# A Helical Minibinder for a Spider Mite Ferroxidase

The target is a ferroxidase from the spider mite family Tetranychidae, and the sequence used may represent only one domain.

Target sequence: MVLTAITQRVNLTAWVIYSKSSQLFYQNGKQYNKFLITRKLSSCCSPDGLMDVNKYEKLSDETLELLCQQFEEMIESRTKLDDSDVELSNGVLTVKLAGNGTYVINKQTPNRQIWLSSPFSGPKRYDWMTDSWIYKRDQTSLQQLLGQEVSKYIDSPVNFDLDSLRKLV

The site combines the target's long N-terminal helix, where hydrophobic side chains lie among polar ones, with a neighbouring patch of strands and loops. The binder has 67 residues and meets this surface with two helices.

Starting binder: PSYEDLEKINERFKEIVLGILDKLKEILEKDPSEETKERIAEILDIIGEILFEFMRIMYKMIEELDQ

Predicted structure:
């Protein structure tokens, strides 16, 4: 089946572009950091204004670390997933699920978002809302989507637990 | 489109977007004005939107070929 190869190439393309875009956002934002951050916080007209960048960095880093750990544990406990791989590097979490599809989950600091590339449902942008990462178009959380898709893929229930992130907000 | 066609489309898209990002990097390295930096941030957001649409189209085409 050729599906796995082309899907992997699309996800690799997304990872490379996300990684370079994130580096350029950081470089560009770093030169404005104090002034732009203060200005955006003071000009918020809605309750969902931009999160403090240091808080976002801690929250997003912990999100990717928790997911990395939980994917690793899931893979290690299942022989069906022996050819799987998980890598977290430079704010990009890459999850290759045995013989199929690669997830790419990426920090997007300028927008205070987590970006997801799913081999099953495509790209999604998550905003932190109250106590979880939410996809605004359908109000589902990042952990819900991942639990649903991965459970279906491996035909076994899997839950992702990001509840500890609440302690960081 | 065949699977081979989709691979060629993906490679061409990657080349185009990475080329744009390389040019933006060159501009940032020359210590540009604050107005230029704000415009670059807008361009990077547009690139993100284009990437999302590209991925949606590609996954849809892959799904149709799998049937």
């Amino acid at each position: 089946m050729v599906l796995t190869a082309i899907t992997q190439r699309v996800n690799l393309t997304a990872w490379v572009i996300y990684s370079k875009s994130s580096q350029l956002f950081y470089q560009n934002g770093k030169q404005y950091n104090k002034f732009l951050i203060t200005r955006k916080l003071s000009s918020c007209c809605s309750p969902d204004g931009l999160m403090d960048v240091n808080k976002y960095e801690k929250l997003s880093d912990e999100t990717l670390e928790l997911l990395c750990q939980q994917f690793e544990e899931m893979i290690e406990s299942r022989t069906k997933l022996d050819d799987s791989d998980v890598e977290l590097s430079n704010g990009v979490l890459t999850v290759k699920l045995a013989g199929n599809g690669t997830y790419v989950i990426n920090k997007q600091t300028p927008n205070r978002q987590i970006w997801l590339s799913s081999p099953f449902s495509g790209p999604k942008r998550y905003d932190w809302m109250t106590d979880s990462w939410i996809y605004k178009r359908d109000q589902t959380s990042l952990q819900q989507l991942l639990g649903q898709e991965v459970s279906k893929y491996i035909d076994s229930p899997v839950n992702f637990d990001l509840d500890s992130l609440r302690k960081l907000v | 489109p065949s699977y081979e066609d989709l691979e060629k489309i993906n490679e061409r898209f990657k080349e185009i977007v990475l080329g744009i990002l390389d040019k933006l990097k060159e501009i940032l390295e020359k210590d540009p004005s604050e107005e230029t930096k704000e415009r670059i941030a807008e361009i990077l957001d547009i690139i993100g939107e284009i990437l999302f649409e590209f991925m949606r189209i590609m996954y849809k085409m892959i799904e149709e070929l799998d049937q």

Initially, the binder's first helix follows the target helix from Ile6 to Asn28. Its second helix lies along the same stretch and also reaches target Pro123, Lys124 and Arg125. All structures and outcomes here are computed predictions, untested by experiment.

## K14H

Carrying K14H, the binder is predicted to attach less firmly than the starting design. Binder Lys14, in the first helix, rests against target Thr13. With histidine the complex cannot be modelled reliably, so the new contacts are unknown. Lysine stays.

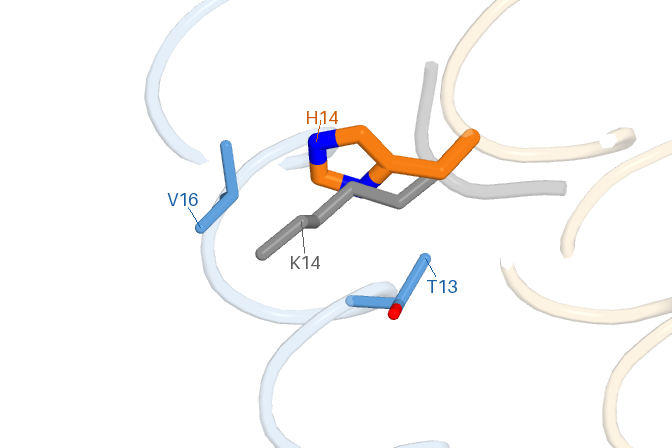
K14H beside target Thr13 and Val16, with the old side chain in gray, the new one in orange and target residues in blue. The close-ups each come from a single predicted structure, whose polar contacts are dashed; the description keeps to bonds found in a majority of the models.

## K25Q

Given K25Q, the design is expected to surpass the starting binder by a wide margin. Binder Lys25, in the first helix, lies against target Leu24. Glutamine preserves that contact and adds a hydrogen bond to target Lys20, plausibly because a neutral amide can accept a bond from a group that lysine would repel.

The second helix gains too: binder Glu49 hydrogen-bonds to target Asn111 and meets Trp115, while binder Glu53 forms a salt bridge with target Arg125. Binder Glu7 loses its packing against target Arg9. K25Q is carried forward in the best design so far.

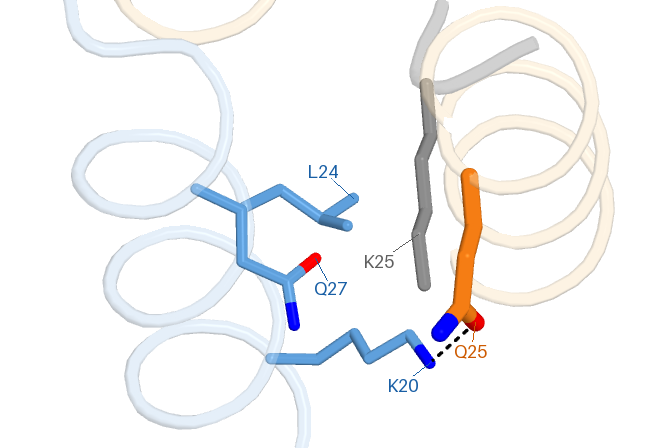
K25Q with target Lys20, Leu24 and Gln27.

## M55Q

For M55Q, the predicted verdict is a greatly impaired binder relative to the K25Q design. Binder Met55, in the second helix, sits among target Val10, Ala14 and Pro123. Glutamine keeps only Ala14 of these and hydrogen-bonds to target Tyr18. The binder shifts, and its Glu49 loses target Asn111 and Trp115. An amide probably suits this hydrophobic recess poorly, and methionine is retained.

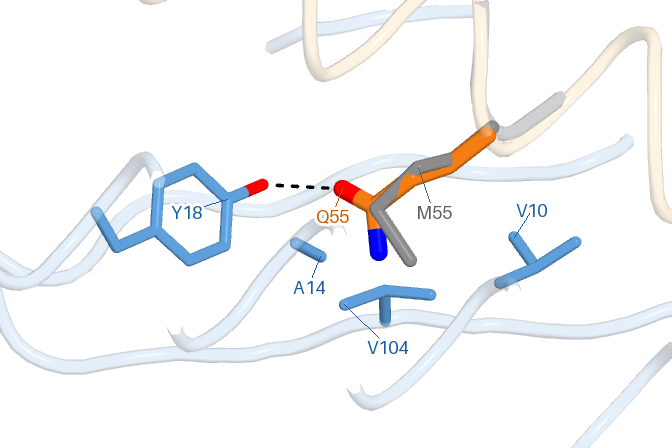
M55Q near target Val10, Ala14 and Tyr18, with the old binder laid onto the new pose.

## N10Y

Once N10Y is introduced, binding is expected to drop far below that of the best design so far. Binder Asn10, in the first helix, touches target Val10 and hydrogen-bonds to target Thr13 and the backbone of Arg9. The tyrosine design has no dependable placement on the target. A large ring may be unable to reproduce asparagine's close polar fit.

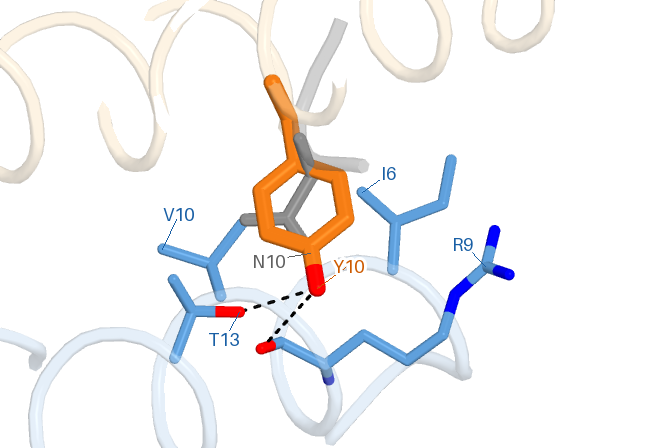
N10Y with target Ile6, Arg9, Val10 and Thr13.

## K37A

With K37A, the binder is predicted to hold the target much less firmly. Binder Lys37, in the second helix, contacts target Asn28 through packing and a backbone hydrogen bond. Alanine merely grazes target Phe25, Tyr32 and Ile37, and binder Gln25 exchanges target Lys20 and Leu24 for Gln27. Since alanine has the same backbone, the long side chain may be what keeps this end in register.

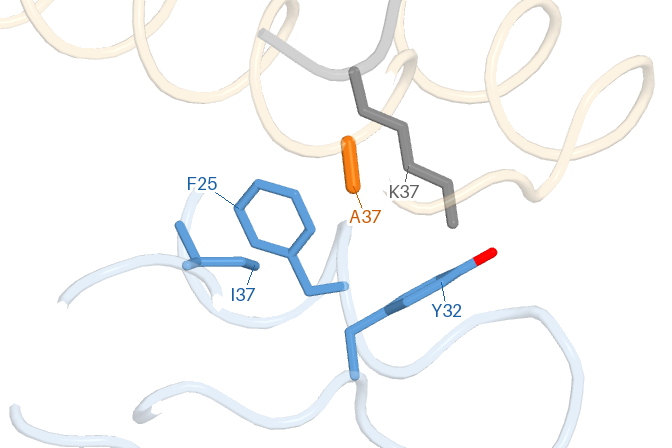
K37A near target Phe25, Tyr32 and Ile37, with the old binder superposed on the new pose.

## I47M

The I47M design is expected to fall far short of the best design so far. Binder Ile47, in the second helix, only brushes target Ile17, yet methionine leaves the bound arrangement uncertain. So slight a contact does not explain the loss.

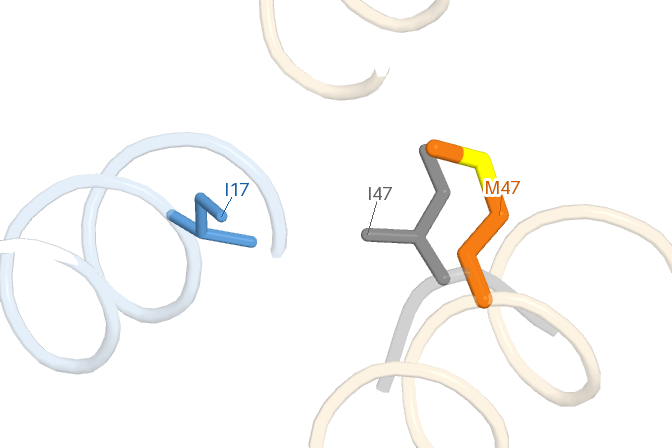
I47M beside target Ile17.

## M55V

The computed verdict on M55V is severely impaired binding. Valine still meets target Val10 but lacks methionine's contacts with target Ala14 and Pro123. Binder Leu18 gains target Ile17, while binder Glu49 and Glu53 lose links to target Asn111, Trp115 and Arg125. Glutamine offers length and valine hydrophobicity, and their results together suggest that this position needs both.

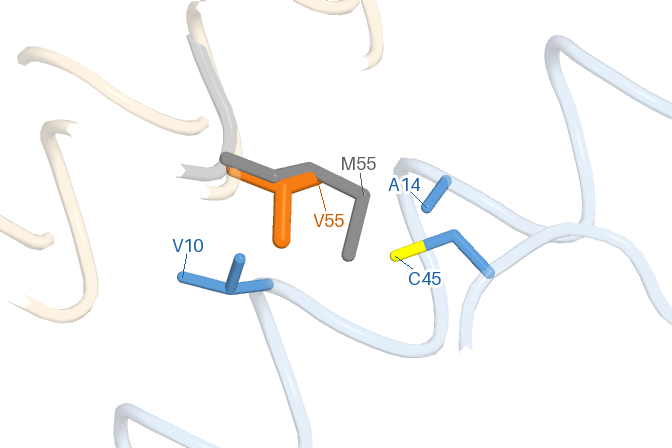
M55V near target Val10, Ala14 and Cys45, with the old binder laid onto the new pose.

## N10L

With N10L in place, predicted binding decreases sharply. Leucine lies against target Arg9, Val10 and Thr13, but its side chain cannot make asparagine's hydrogen bonds. The binder moves, separating its Leu6 from target Ile6 and its Leu51 from target Tyr18. Similar size appears insufficient to replace the amide.

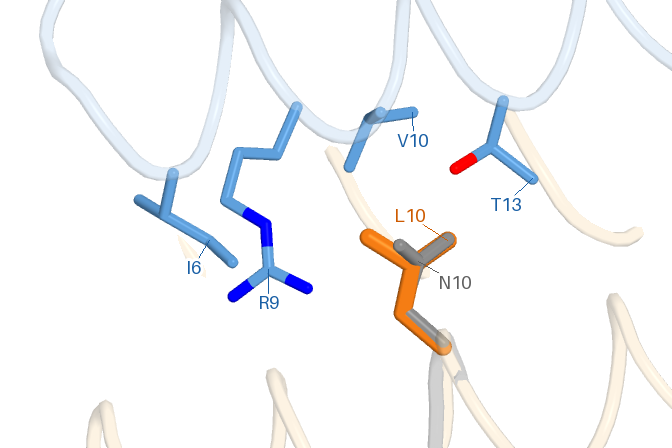
N10L near target Arg9, Val10 and Thr13, with the old binder superposed on the new pose.

## Q25V

Carrying Q25V, the binder is modelled as attaching far less firmly. Valine maintains the contact with target Leu24 but gives up the hydrogen bond to target Lys20. Farther away, binder Met55 loses target Val10, and binder Tyr59 loses target Pro123. Nonpolar contact alone seems inadequate here, and glutamine stays.

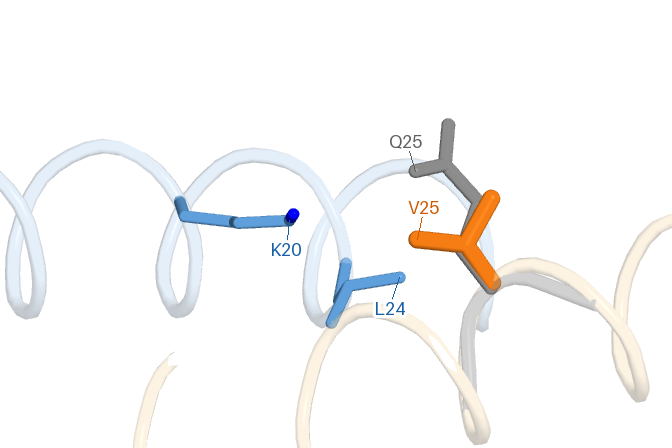
Q25V near target Lys20 and Leu24, with the old binder laid onto the new pose.

## N10T

Given N10T, the design is expected to trail the best design so far by a large margin. Threonine touches target Arg9, Val10 and Thr13 without forming asparagine's hydrogen bonds. The salt bridges from binder Glu7 to target Arg9 and from binder Glu53 to target Arg125 also disappear. Polarity probably helps here only when the geometry matches.

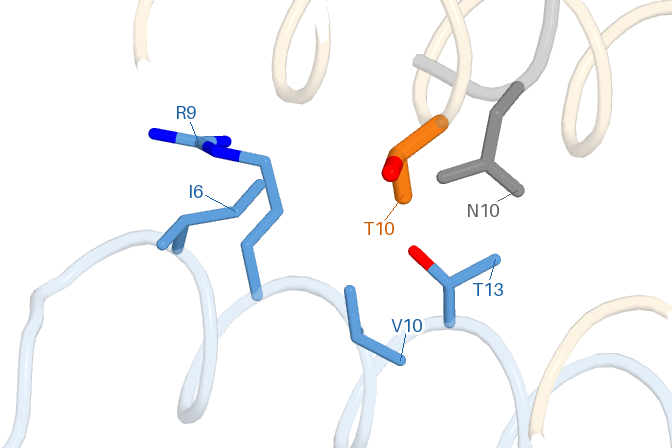
N10T with target Ile6, Arg9, Val10 and Thr13.

## G48L

For G48L, the prediction is an impaired binder. Binder Gly48, in the second helix, scarcely reaches target Tyr18 and Trp115. Leucine presses against both and against target Ser21, and binder Lys37 gains a hydrogen bond to target Gln31. However, binder Glu49 and Glu53 lose interactions with target Asn111, Trp115 and Arg125. Filling the space apparently costs more than it returns, so glycine remains.

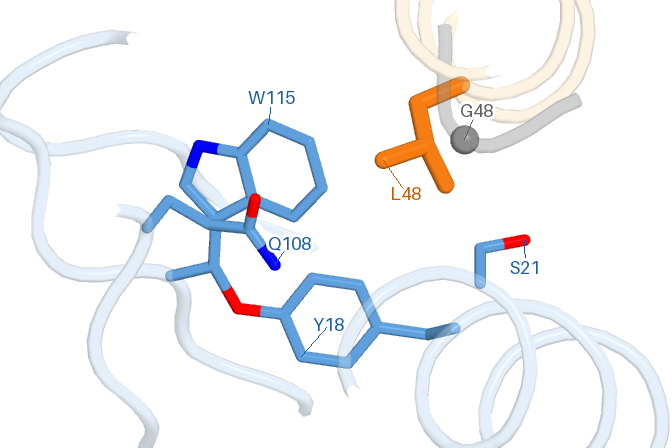
G48L with target Tyr18, Ser21, Gln108 and Trp115.

## K14M

Once K14M is made, binding is expected to fall steeply. Methionine touches target Thr13 as lysine does, but binder Glu49 loses target Asn111 and Trp115, and binder Phe52 loses target Lys124. The local contact offers no explanation. Taken with K14H, the result may reflect a preference for a full positive charge.

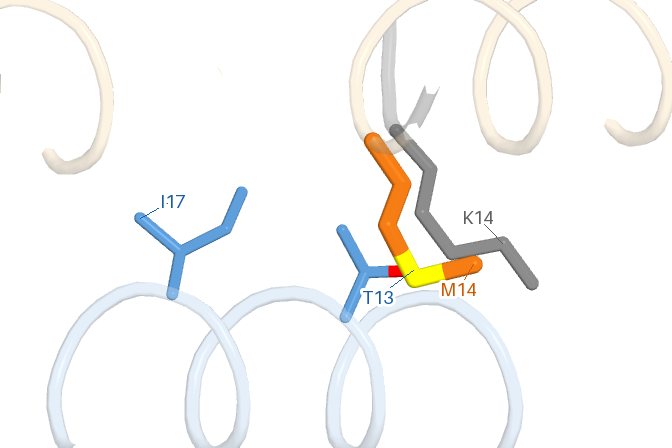
K14M with target Thr13 and Ile17.

## Q25Y

Bearing Q25Y, the binder is predicted to attach much more weakly. No trustworthy complex emerges to show what replaces glutamine's contacts with target Lys20 and Leu24. Tyrosine can form hydrogen bonds, but its bulky ring may hold the hydroxyl in an unsuitable place.

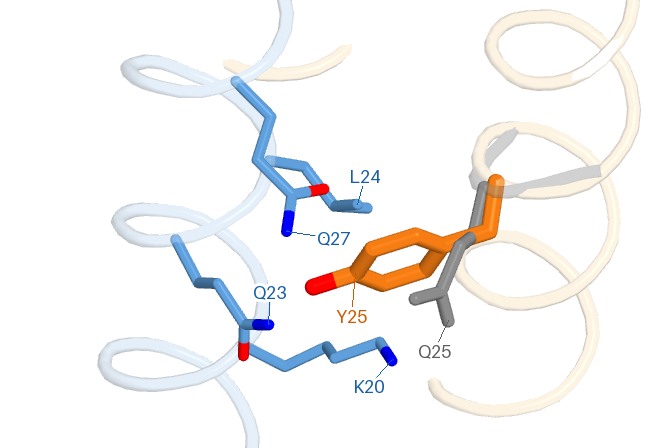
Q25Y near target Lys20, Gln23, Leu24 and Gln27, with the variant laid onto the earlier design's pose.

## Q25R

The Q25R design is expected to bind far less well than the best design so far. Its position on the target is also unresolved. Arginine restores a positive charge near target Lys20 and cannot accept the hydrogen bond that glutamine does, a likely disadvantage shared with the original lysine.

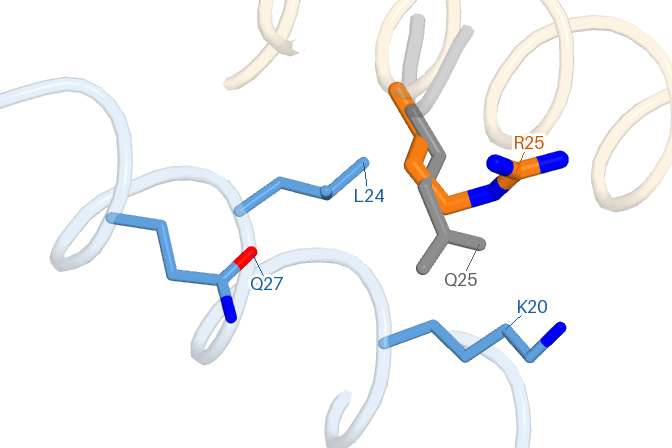
Q25R with target Lys20, Leu24 and Gln27.

## A41S

For A41S, the computed verdict is an improved binder relative to the K25Q design. Binder Ala41, in the second helix, makes only glancing contact with target Asn28 and Lys30. Serine hydrogen-bonds to that asparagine, and binder Ile62 gains contact with target Thr7. The hydroxyl seems to supply a polar partner with little added bulk. K25Q/A41S becomes the best design so far.

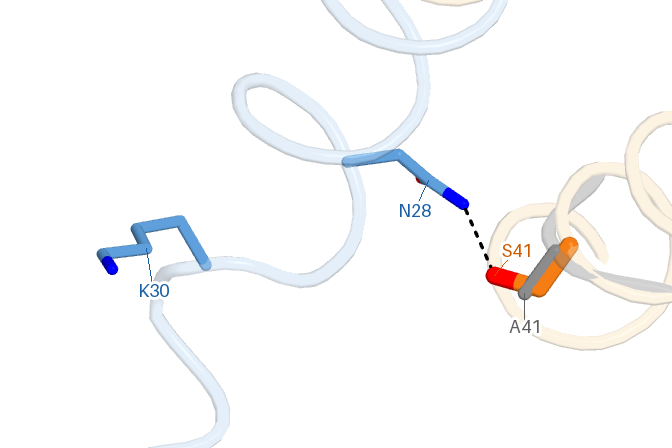
A41S with target Asn28 and Lys30.

## N10H

When N10H is added to K25Q/A41S, binding is expected to decrease greatly. Histidine preserves the hydrogen bonds to target Thr13 and the Arg9 backbone, and lies against both residues and Val10. Yet binder Leu6, Phe13 and Met55 lose target Ile6, Ile17 and Ser117, respectively. The bonds alone therefore seem insufficient, and asparagine's compact shape may allow the surrounding interface to close.

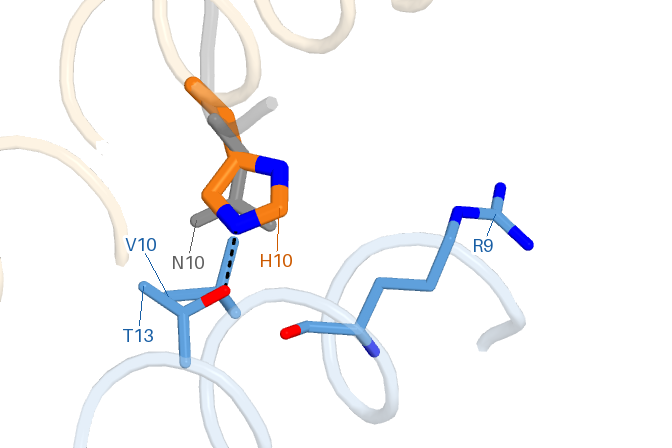
N10H with target Arg9, Val10 and Thr13.

## D45N

Carrying D45N, the binder is predicted to attach more firmly than K25Q/A41S. Binder Asp45, in the second helix, rests against target Pro110, whereas asparagine only skims target Phe25 and Pro110. Binder Lys37 gains contact with target Gln31. These contacts do not clearly explain the improvement, although removing a charge beside nonpolar residues may lower the cost of shedding water. The mutation is kept.

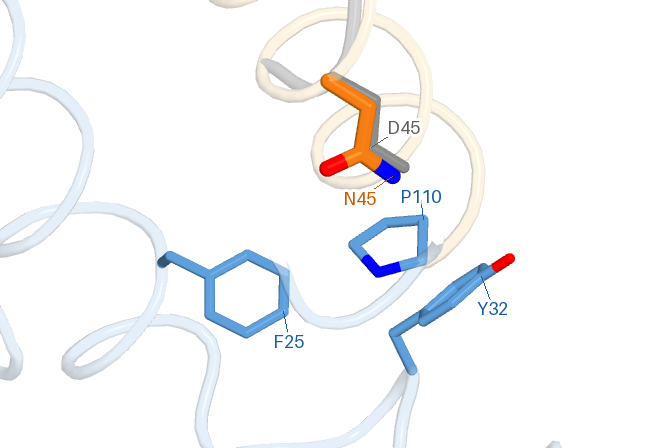
D45N with target Phe25, Tyr32 and Pro110.

## K25Q/A41S/D45N

The best design overall is K25Q/A41S/D45N. It is predicted to bind far better than the starting design, and its interface is modelled with confidence.

Final binder: PSYEDLEKINERFKEIVLGILDKLQEILEKDPSEETKERISEILNIIGEILFEFMRIMYKMIEELDQ

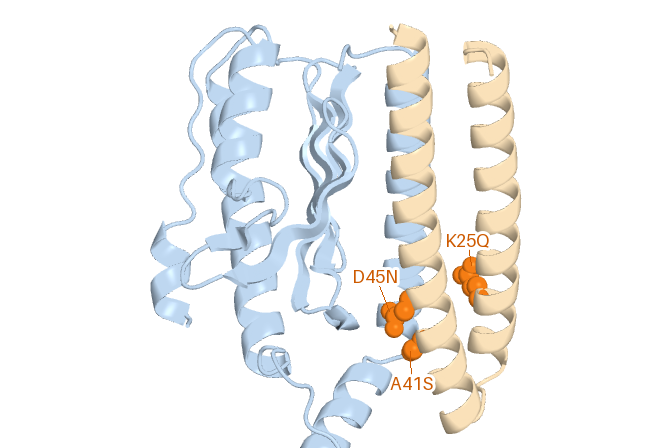
The final complex, with the target in pale blue, the binder in pale orange and side chains that differ from the start as orange spheres.

## What this target wants from a binder

The predictions favor a hydrophobic face along the target helix, covering its Ile6, Val10, Ala14, Ile17 and Leu24. Binder Met55 and Tyr59 connect that helix to the region around target Pro123, where binder Phe52 also sits. Position 55 does best with a long nonpolar side chain, methionine outperforming both valine and glutamine.

Around this face, the predictions favor neutral polar groups that fit closely: binder Asn10 for target Thr13 and the Arg9 backbone, binder Gln25 for target Lys20, and binder Ser41 for target Asn28. Asparagine is also preferred to aspartate at binder position 45. Binder Glu49 and Glu53 engage the target's Asn111, Trp115 and Arg125 patch, and several poorer designs lose these links, although no mutation tests either glutamate directly.

The modelled results argue for keeping binder Lys14, Lys37, Ile47 and Gly48, even where their contacts look modest. They argue against positive charge facing target Lys20, rings or nonpolar replacements at binder positions 10 and 25, and added bulk that gains local contact at the expense of the surrounding interface.